# Mutating a minibinder against a gamma-butyrobetaine hydroxylase-like domain

The target was a gamma-butyrobetaine hydroxylase-like N-terminal domain-containing protein from Planctomycetota, possibly just one domain of it: MPPALSPDARPGDAGPPTAVRVHGAERVLELEWPDLSAQVPFRALRLACPCAVCVSETTGRRLLDPATVPETIAPQEVALAGNYALRVTWQGGHDTGLFTWRYLREIAAAAHAA

The starting design was a 91-residue helical minibinder: GALPYSRIEVEFAAMLVLNLVDEVYRRRGREAALEMARELIRRYREGDLEYLRRIYRFYRIEAPDSEEFLREAFELVAEGARRRLEALERQ

Folding the sequences together gives this model.
């Protein structure tokens, strides 16, 4: 089949990555875009959780205490939320984190720069 | 032993192909999207894993190259393509 669209029609920076990989042994989520590759430690991802339990809806302040997140934190499940985000269920039961592709890219960019 | 890939990788790679069908609909209209959906279903029924591999390569989607991964991903692609076909045929 000839491609129905040119390669330039694929999702851009605001769209999903080109790859998502869970590395349990290394404790990282690997995220790939054409112009950015990052391995985000599970703990960094957990600490960045954007849900209303972890971030104040009124002030935007981080409510999650980093001291409560073990170094060994890992996802129990990573699933698609429609076609716009990842939902992560963490060991320990925290399951309200919805990471949009744009937010994942922000997290990945911060991890890459470090 | 350890799995070479997780279920989310399969689901994600399939989603990216189905997003292309949706983009074809937005840019080229109903008939182009129907044609793409039918082709995906046909190639899946033929077991043409190379067809899917070519899509991933063309759009620079990084997916495991294993036959098992491609078969699993194509099953999800075909399922999603069938749903789109049914929805579009009702229009």
């Amino acid at each position: 089949m000839p491609p129905a669209l040119s390669p330039d029609a694929r999702p851009g920076d605001a769209g999903p990555p080109t790859a998502v990989r869970v590395h349990g042994a290394e404790r990282v989520l690997e995220l790939e875009w054409p112009d950015l590759s990052a391995q985000v430690p599970f703990r960094a991802l957990r600490l960045a959780c954007p849900c209303a339990v972890c971030v104040s809806e009124t002030t935007g302040r981080r409510l999650l205490d980093p001291a409560t997140v073990p170094e060994t934190i890992a996802p129990q499940e990573v699933a698609l939320a429609g076609n716009y985000a990842l939902r992560v269920t963490w060991q320990g039961g925290h399951d309200t984190g919805l990471f949009t592709w744009r937010y994942l890219r922000e997290i990945a960019a911060a991890a890459h720069a470090a | 032993g350890a799995l070479p890939y997780s279920r989310i990788e399969v689901e994600f790679a399939a989603m990216l192909v189905l997003n292309l069908v949706d983009e074809v609909y937005r840019r080229r209209g109903r008939e182009a999207a129907l044609e793409m959906a039918r082709e995906l279903i046909r190639r899946y029924r033929e077991g043409d894993l190379e067809y899917l591999r070519r899509i991933y390569r063309f759009y620079r989607i990084e997916a495991p190259d294993s036959e098992e991964f491609l078969r699993e991903a194509f099953e999800l692609v075909a399922e999603g393509a069938r749903r789109r076909l049914e929805a579009l045929e009702r229009q």

The site on the target included a largely nonpolar patch formed by Pro16 to Val20, Val78 to Leu80, Leu86 and Trp101, with Arg21 alongside. The binder laid its first helix across this patch and also met the target's proline-rich N-terminal stretch. Each mutant was built on, and compared with, the best design up to that point, called the working design. All structures and changes in binding were computed, not measured.

## Asn19→Tyr

This mutant was predicted to bind about as strongly as the working design. In the first helix, Asn19 had only grazed the target's Pro16 and Asn83, whereas tyrosine lay against its Pro11 and Pro16. Aromatic rings suit proline, but contacts lost elsewhere may have offset the benefit. Asparagine stayed.

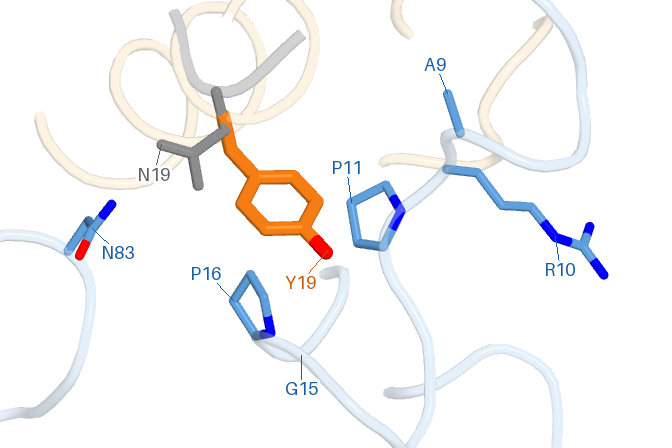
Asn19→Tyr near the target's Pro11, Pro16 and Asn83, with the old side chain gray, the new one orange and target residues blue. The close-ups each come from a single predicted structure, whose polar contacts are dashed; only those that persist from model to model count as bonds in the text.

## Glu9→Leu + Glu62→Ser

According to the prediction, this pair made the binder far worse at holding the target. Glu9, in the first helix, and Glu62, in a loop, had both formed salt bridges with the target's Arg21, and residue 62 had a backbone hydrogen bond to its Thr18. The mutant found no reliable binding position. Removing both charges may have been too much, though neither mutation could be blamed individually. Both were discarded.

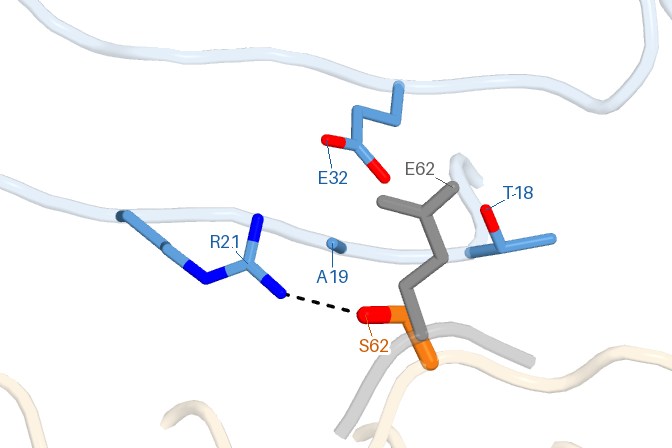
Glu62→Ser beside the target's Thr18, Arg21 and Glu32.

## Phe12→Leu

With Phe12→Leu, predicted binding was enhanced. Phenylalanine had sat in the middle of the patch, touching the target's Pro16 through Val20 and Trp101. Leucine kept only Pro17, Ala19 and Val20, while the binder's Glu11 now reached the target's Leu80. A smaller, still hydrophobic side chain perhaps let the helix settle more comfortably. Leu12 entered the working design.

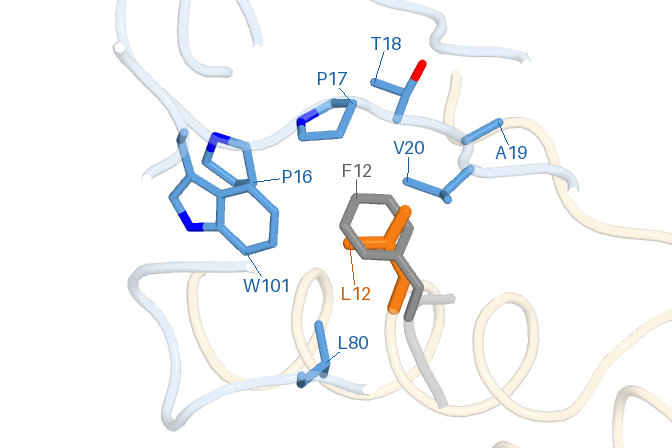
Phe12→Leu among the target's Pro17, Ala19, Val20 and Trp101.

## Tyr51→Leu

This binder was expected to bind far more weakly than the working design. Tyr51, in the third helix, had rested against the target's Pro2, and with leucine the complex could not be modelled convincingly. The flat ring may have helped hold the target's N-terminus or supported the binder's own fold. Tyrosine was retained.

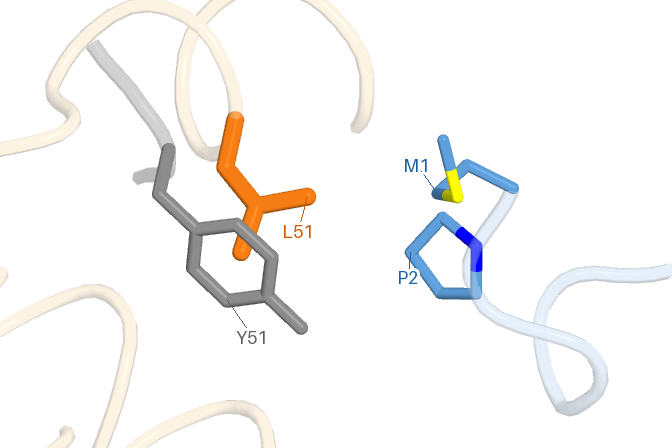
Tyr51→Leu next to the target's Met1 and Pro2.

## Leu12→Arg

The prediction left the binder much less able to hold the target after Leu12→Arg. Leucine's packing against the target's Pro17, Ala19 and Val20 gave way to an uncertain arrangement. Burying a long, charged side chain among nonpolar groups is costly, which probably explained the drop. Leucine remained.

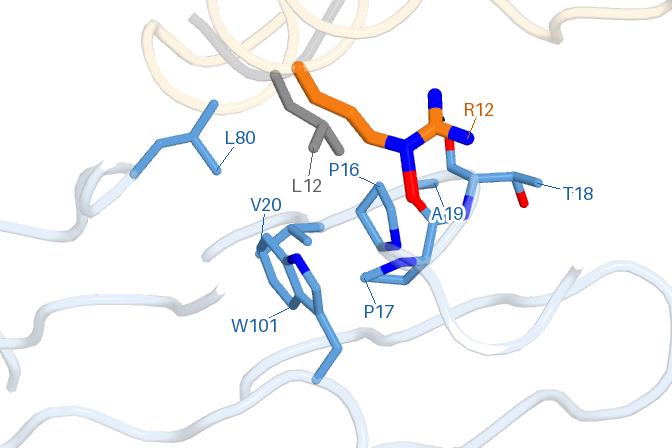
Leu12→Arg facing the target's Pro17, Ala19 and Val20.

## Phe58→Glu + Glu62→Pro

In this double mutant, computed binding improved. Phe58, in the third helix, had touched the target's Pro3, Ser6 and Pro7, while Glu58 met its Met1 instead. Pro62 packed against the target's Thr18, giving up both the salt bridge to Arg21 and an unfavorable proximity to Glu32. The binder's Leu20 and Arg54 also gained contacts with the target's N-terminal stretch, as its Tyr59 lost some.

Relief of charge repulsion or a rearranged N-terminus could have helped, but the credit could not be divided. Both mutations were carried forward.

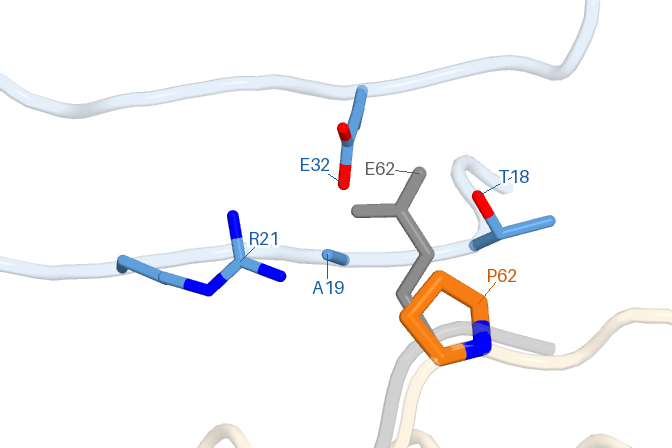
Glu62→Pro near the target's Thr18, Arg21 and Glu32.

## Ile8→Tyr

This mutant's predicted binding was far weaker than the working design's. Ile8, early in the first helix, had nestled among the target's Val20, Val78, Ala79, Leu80 and Leu86. Tyrosine yielded no dependable placement of the binder, plausibly because its ring was too bulky for that hydrophobic recess. Isoleucine stayed.

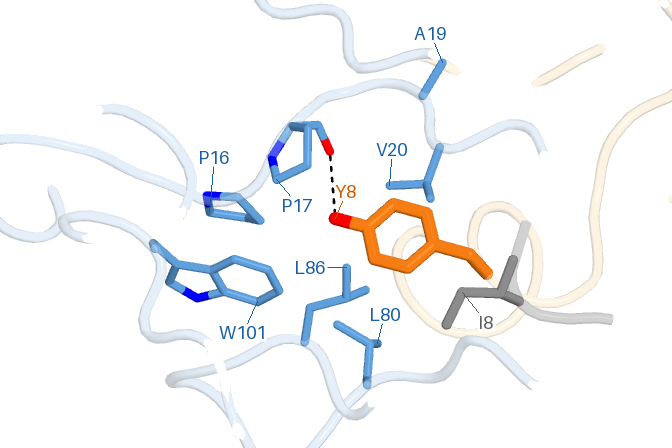
Ile8→Tyr near the target's Val20, Leu80, Leu86 and Trp101.

## Pro62→Gly

According to the prediction, Pro62→Gly made the binder better at holding the target. Proline had leaned on the target's Thr18, whereas glycine made a backbone-to-backbone hydrogen bond with it, as the starting design had. Glycine is flexible and has the backbone NH that proline lacks, either of which could have helped.

The binder's Arg60 also moved away from the target's like-charged Arg10, and its Glu58 left the target's Met1. Gly62 joined the working design.

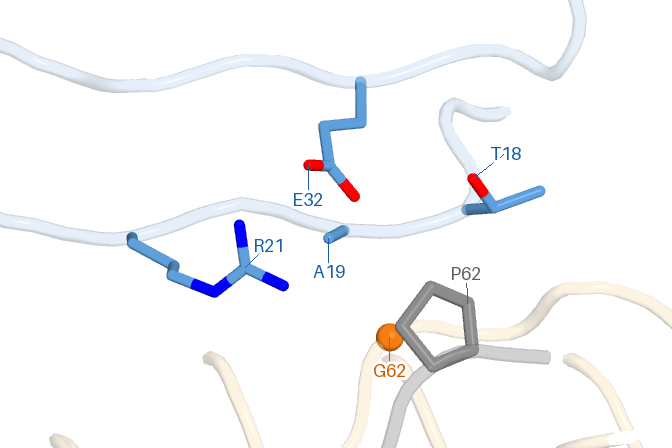
Pro62→Gly beside the target's Thr18, Ala19 and Arg21.

## Ala2→Glu

With Ala2→Glu, modelled binding was essentially preserved. Neither side chain made lasting contact with the target from this loop at the binder's N-terminus, so the added charge apparently had little to act on. Alanine was kept.

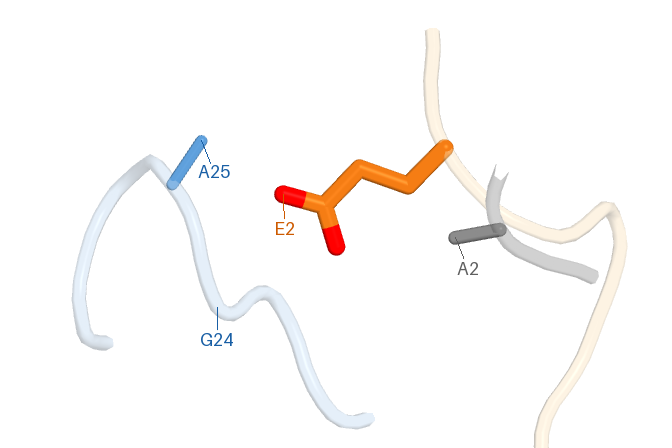
Ala2→Glu near the target's Gly24 and Ala25, with the old binder superimposed on the new pose.

## Leu16→Val

This binder was computed to bind far more weakly than the working design. Leu16, in the first helix, had covered the target's Pro16 and Thr18, and the valine mutant had no well-defined docking position. Valine is shorter and less comfortable in a helix, so it may have lost reach and unsettled the backbone. It was dropped.

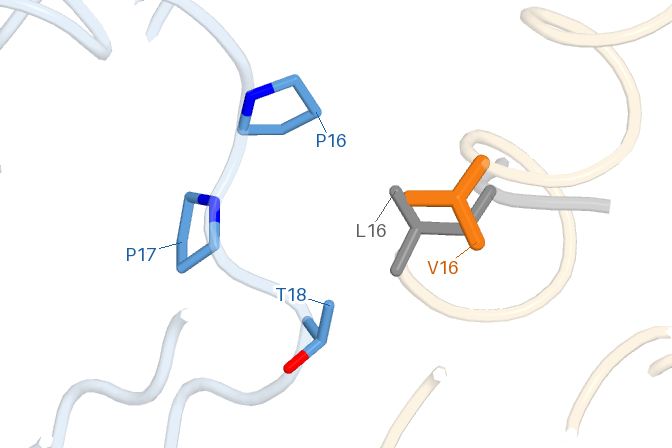
Leu16→Val opposite the target's Pro16, Pro17 and Thr18.

## Arg27→Glu + Ala32→Glu

The prediction rated this pair no better or worse at holding the target. Arg27, late in the first helix, had made a hydrogen bond to the target's Ser6 and a salt bridge to its Asp8. Glu27 lost the bridge but touched the target's Leu5 and hydrogen-bonded to Ser6, including its backbone, possibly in compensation. In the binder's second helix, Ala32 had made no stable contact, and Glu32 merely brushed the target's Pro3. Neither mutation was adopted.

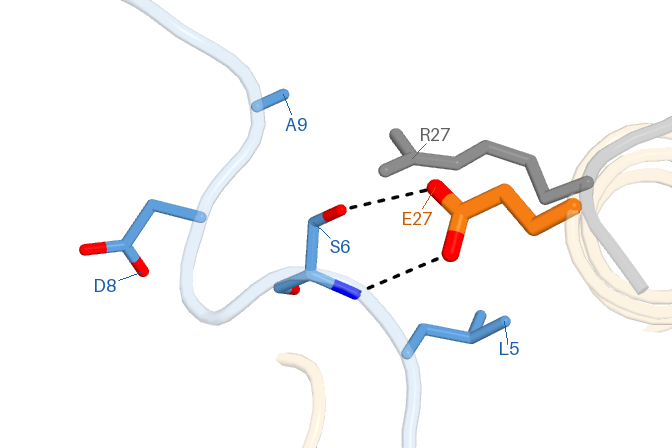
Arg27→Glu beside the target's Leu5, Ser6 and Asp8.

## Glu11→Tyr + Asn19→Gln

In this mutant, predicted binding diminished. Both positions lay in the first helix: Tyr11 touched the target's Leu80 as glutamate had, and Gln19 skimmed its Pro16 and Asn83 as asparagine had. The binder even gained contacts elsewhere, so the contacts did not explain the decline, and neither mutation could be singled out. Both were set aside.

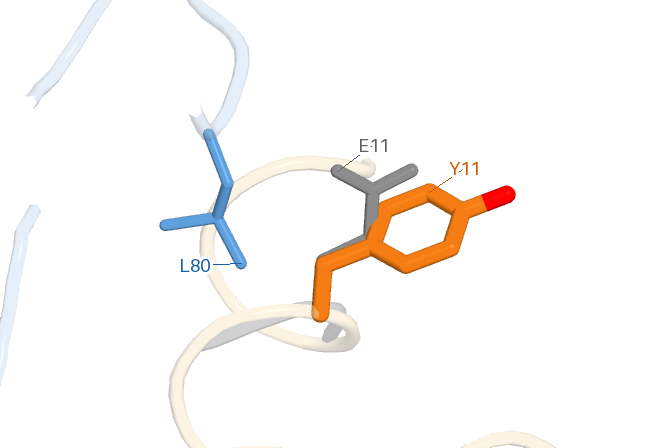
Glu11→Tyr beside the target's Leu80.

## Ile41→Leu

This binder was expected to bind about as strongly as the working design. Neither residue engaged the target from this spot in the second helix, and exchanging similar hydrophobic side chains presumably left the fold intact. Isoleucine remained.

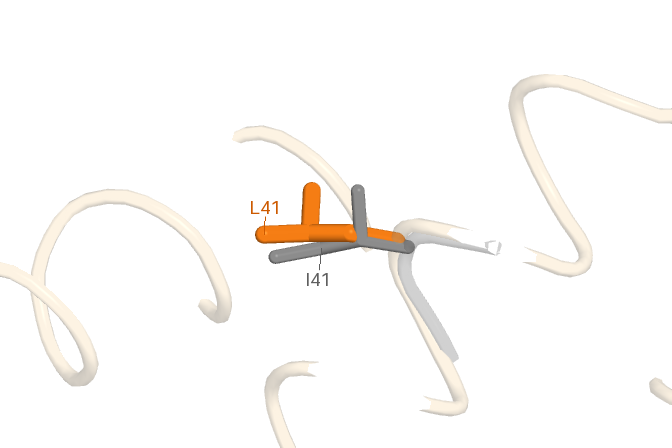
Ile41→Leu, with no target residue close enough to be drawn.

## Arg27→Glu

By the prediction, Arg27→Glu alone left the binder's hold on the target about the same. Arginine's bonds to the target's Ser6 and Asp8 were replaced by simple packing against its Leu5. Those polar links thus seemed to contribute little, perhaps because water competed for them. Arginine was retained.

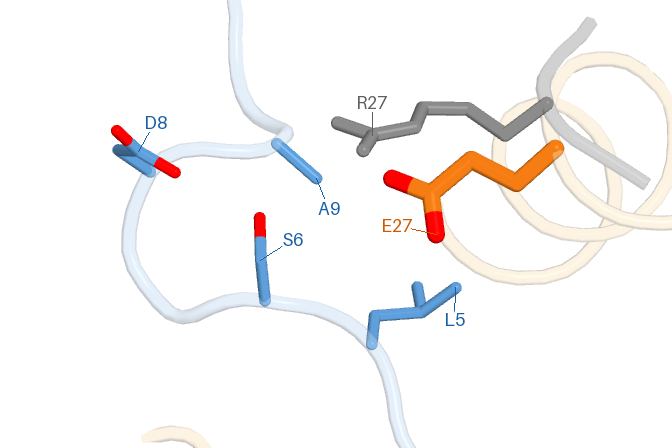
Arg27→Glu near the target's Leu5, Ser6, Asp8 and Ala9.

## Leu16→Val + Arg27→Glu

With this combination, computed binding fell sharply. Leu16 had packed against the target's Pro16 and Thr18, and Arg27 had bonded to its Ser6 and Asp8, but the mutant could not be placed with confidence. The single mutants pointed to Val16, which had caused a similar drop alone while Glu27 had not. The pair was discarded.

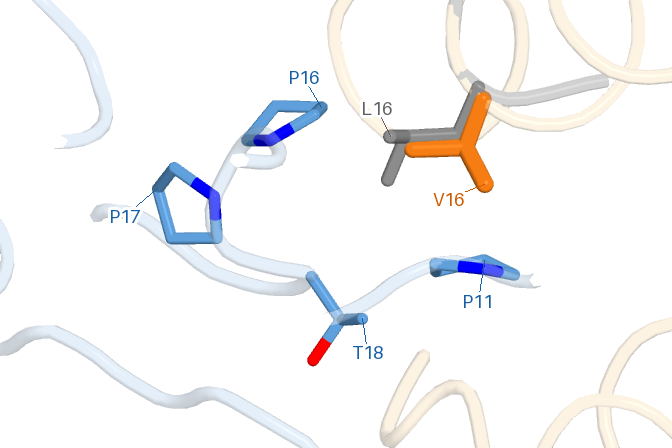
Leu16→Val near the target's Pro11, Pro16 and Thr18.

## Ile8→Phe

This mutant was predicted to bind far more weakly than the working design. Phenylalanine kept isoleucine's contacts with the target's Val78, Ala79, Leu80 and Leu86, and added Val20. However, the binder's Glu9, Glu11 and Leu12 lost their packing against the target's Arg21, Leu80 and Pro17, respectively.

The ring seemed to pry the neighboring helix surface away. Since phenylalanine lacks tyrosine's hydroxyl, bulk was the likelier problem with both. Ile8 stayed.

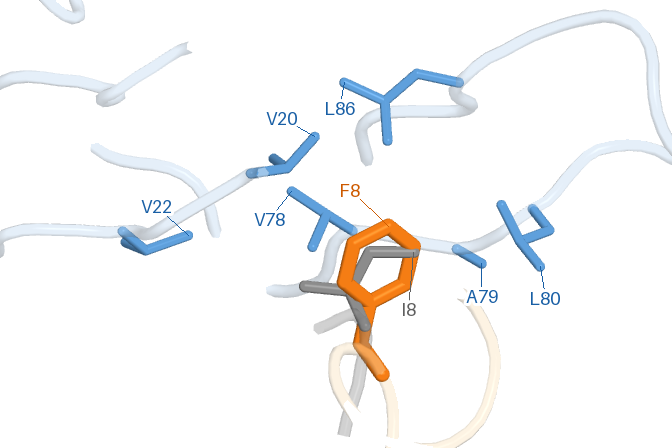
Ile8→Phe among the target's Val20, Val78, Leu80 and Leu86.

## Glu23→Arg

According to the prediction, Glu23→Arg made the binder neither better nor worse at holding the target. This first-helix position traded contact with the target's Ala9 for contact with its Leu5. Neither side chain formed a salt bridge, which may be why reversing the charge mattered little. Glutamate was kept.

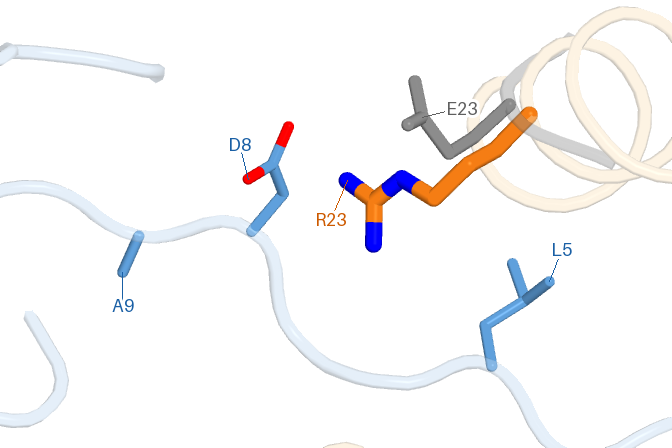
Glu23→Arg near the target's Leu5, Asp8 and Ala9.

## Arg28→Glu

With Arg28→Glu, predicted binding held steady. Arg28, at the end of the first helix, had hydrogen-bonded to the backbone of the target's Ala4, while glutamate made no persistent contact. That peripheral bond was apparently dispensable. The working design was unchanged.

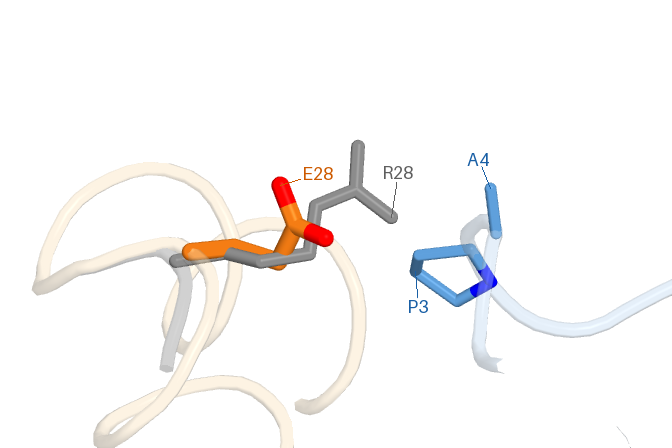
Arg28→Glu beside the target's Pro3 and Ala4.

## The resulting design

The best design overall carried Phe12→Leu + Phe58→Glu + Glu62→Gly. Its interface was modelled confidently, and it was predicted to bind far better than the starting design.

Its sequence was: GALPYSRIEVELAAMLVLNLVDEVYRRRGREAALEMARELIRRYREGDLEYLRRIYREYRIGAPDSEEFLREAFELVAEGARRRLEALERQ

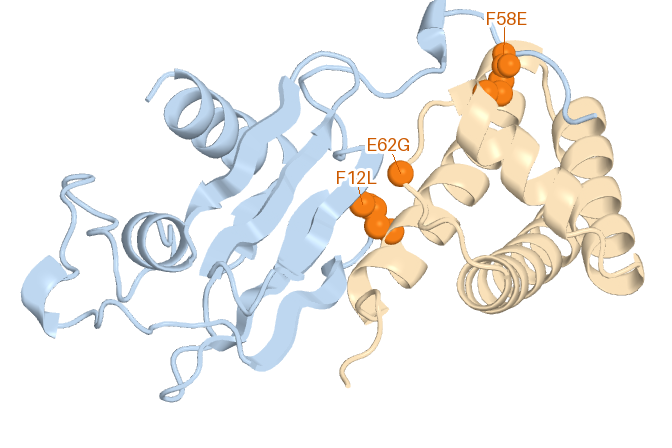
The whole final complex, with the target pale blue, the binder pale orange and side chains that differ from the start as orange spheres.

## What this target wants from a binder

The predictions favored closely fitted aliphatic side chains on the binder's first helix: Ile8 against the target's Val78 to Leu80 and Leu86, Leu12 against its Pro17, Ala19 and Val20, and Leu16 over its Pro16 and Thr18. The binder's Met15 completed this face, though it was never varied. Aromatic rings at 8, phenylalanine or arginine at 12, and valine at 16 were disfavored.

Beyond that helix, the predictions favored keeping the binder's Tyr51 against the target's Pro2, and a glycine at 62 whose backbone could pair with the target's Thr18. Glu58 was never tested alone, so its value remained uncertain. The pairs Glu9→Leu + Glu62→Ser and Glu11→Tyr + Asn19→Gln lowered predicted binding and are best avoided.

Binder positions 23, 27 and 28 tolerated charge reversal, and the single mutations at 2, 19 and 41 changed little. Overall, the predictions favored a good nonpolar fit at the center and an unobstructed backbone hydrogen bond over extra bulk or peripheral charge pairing.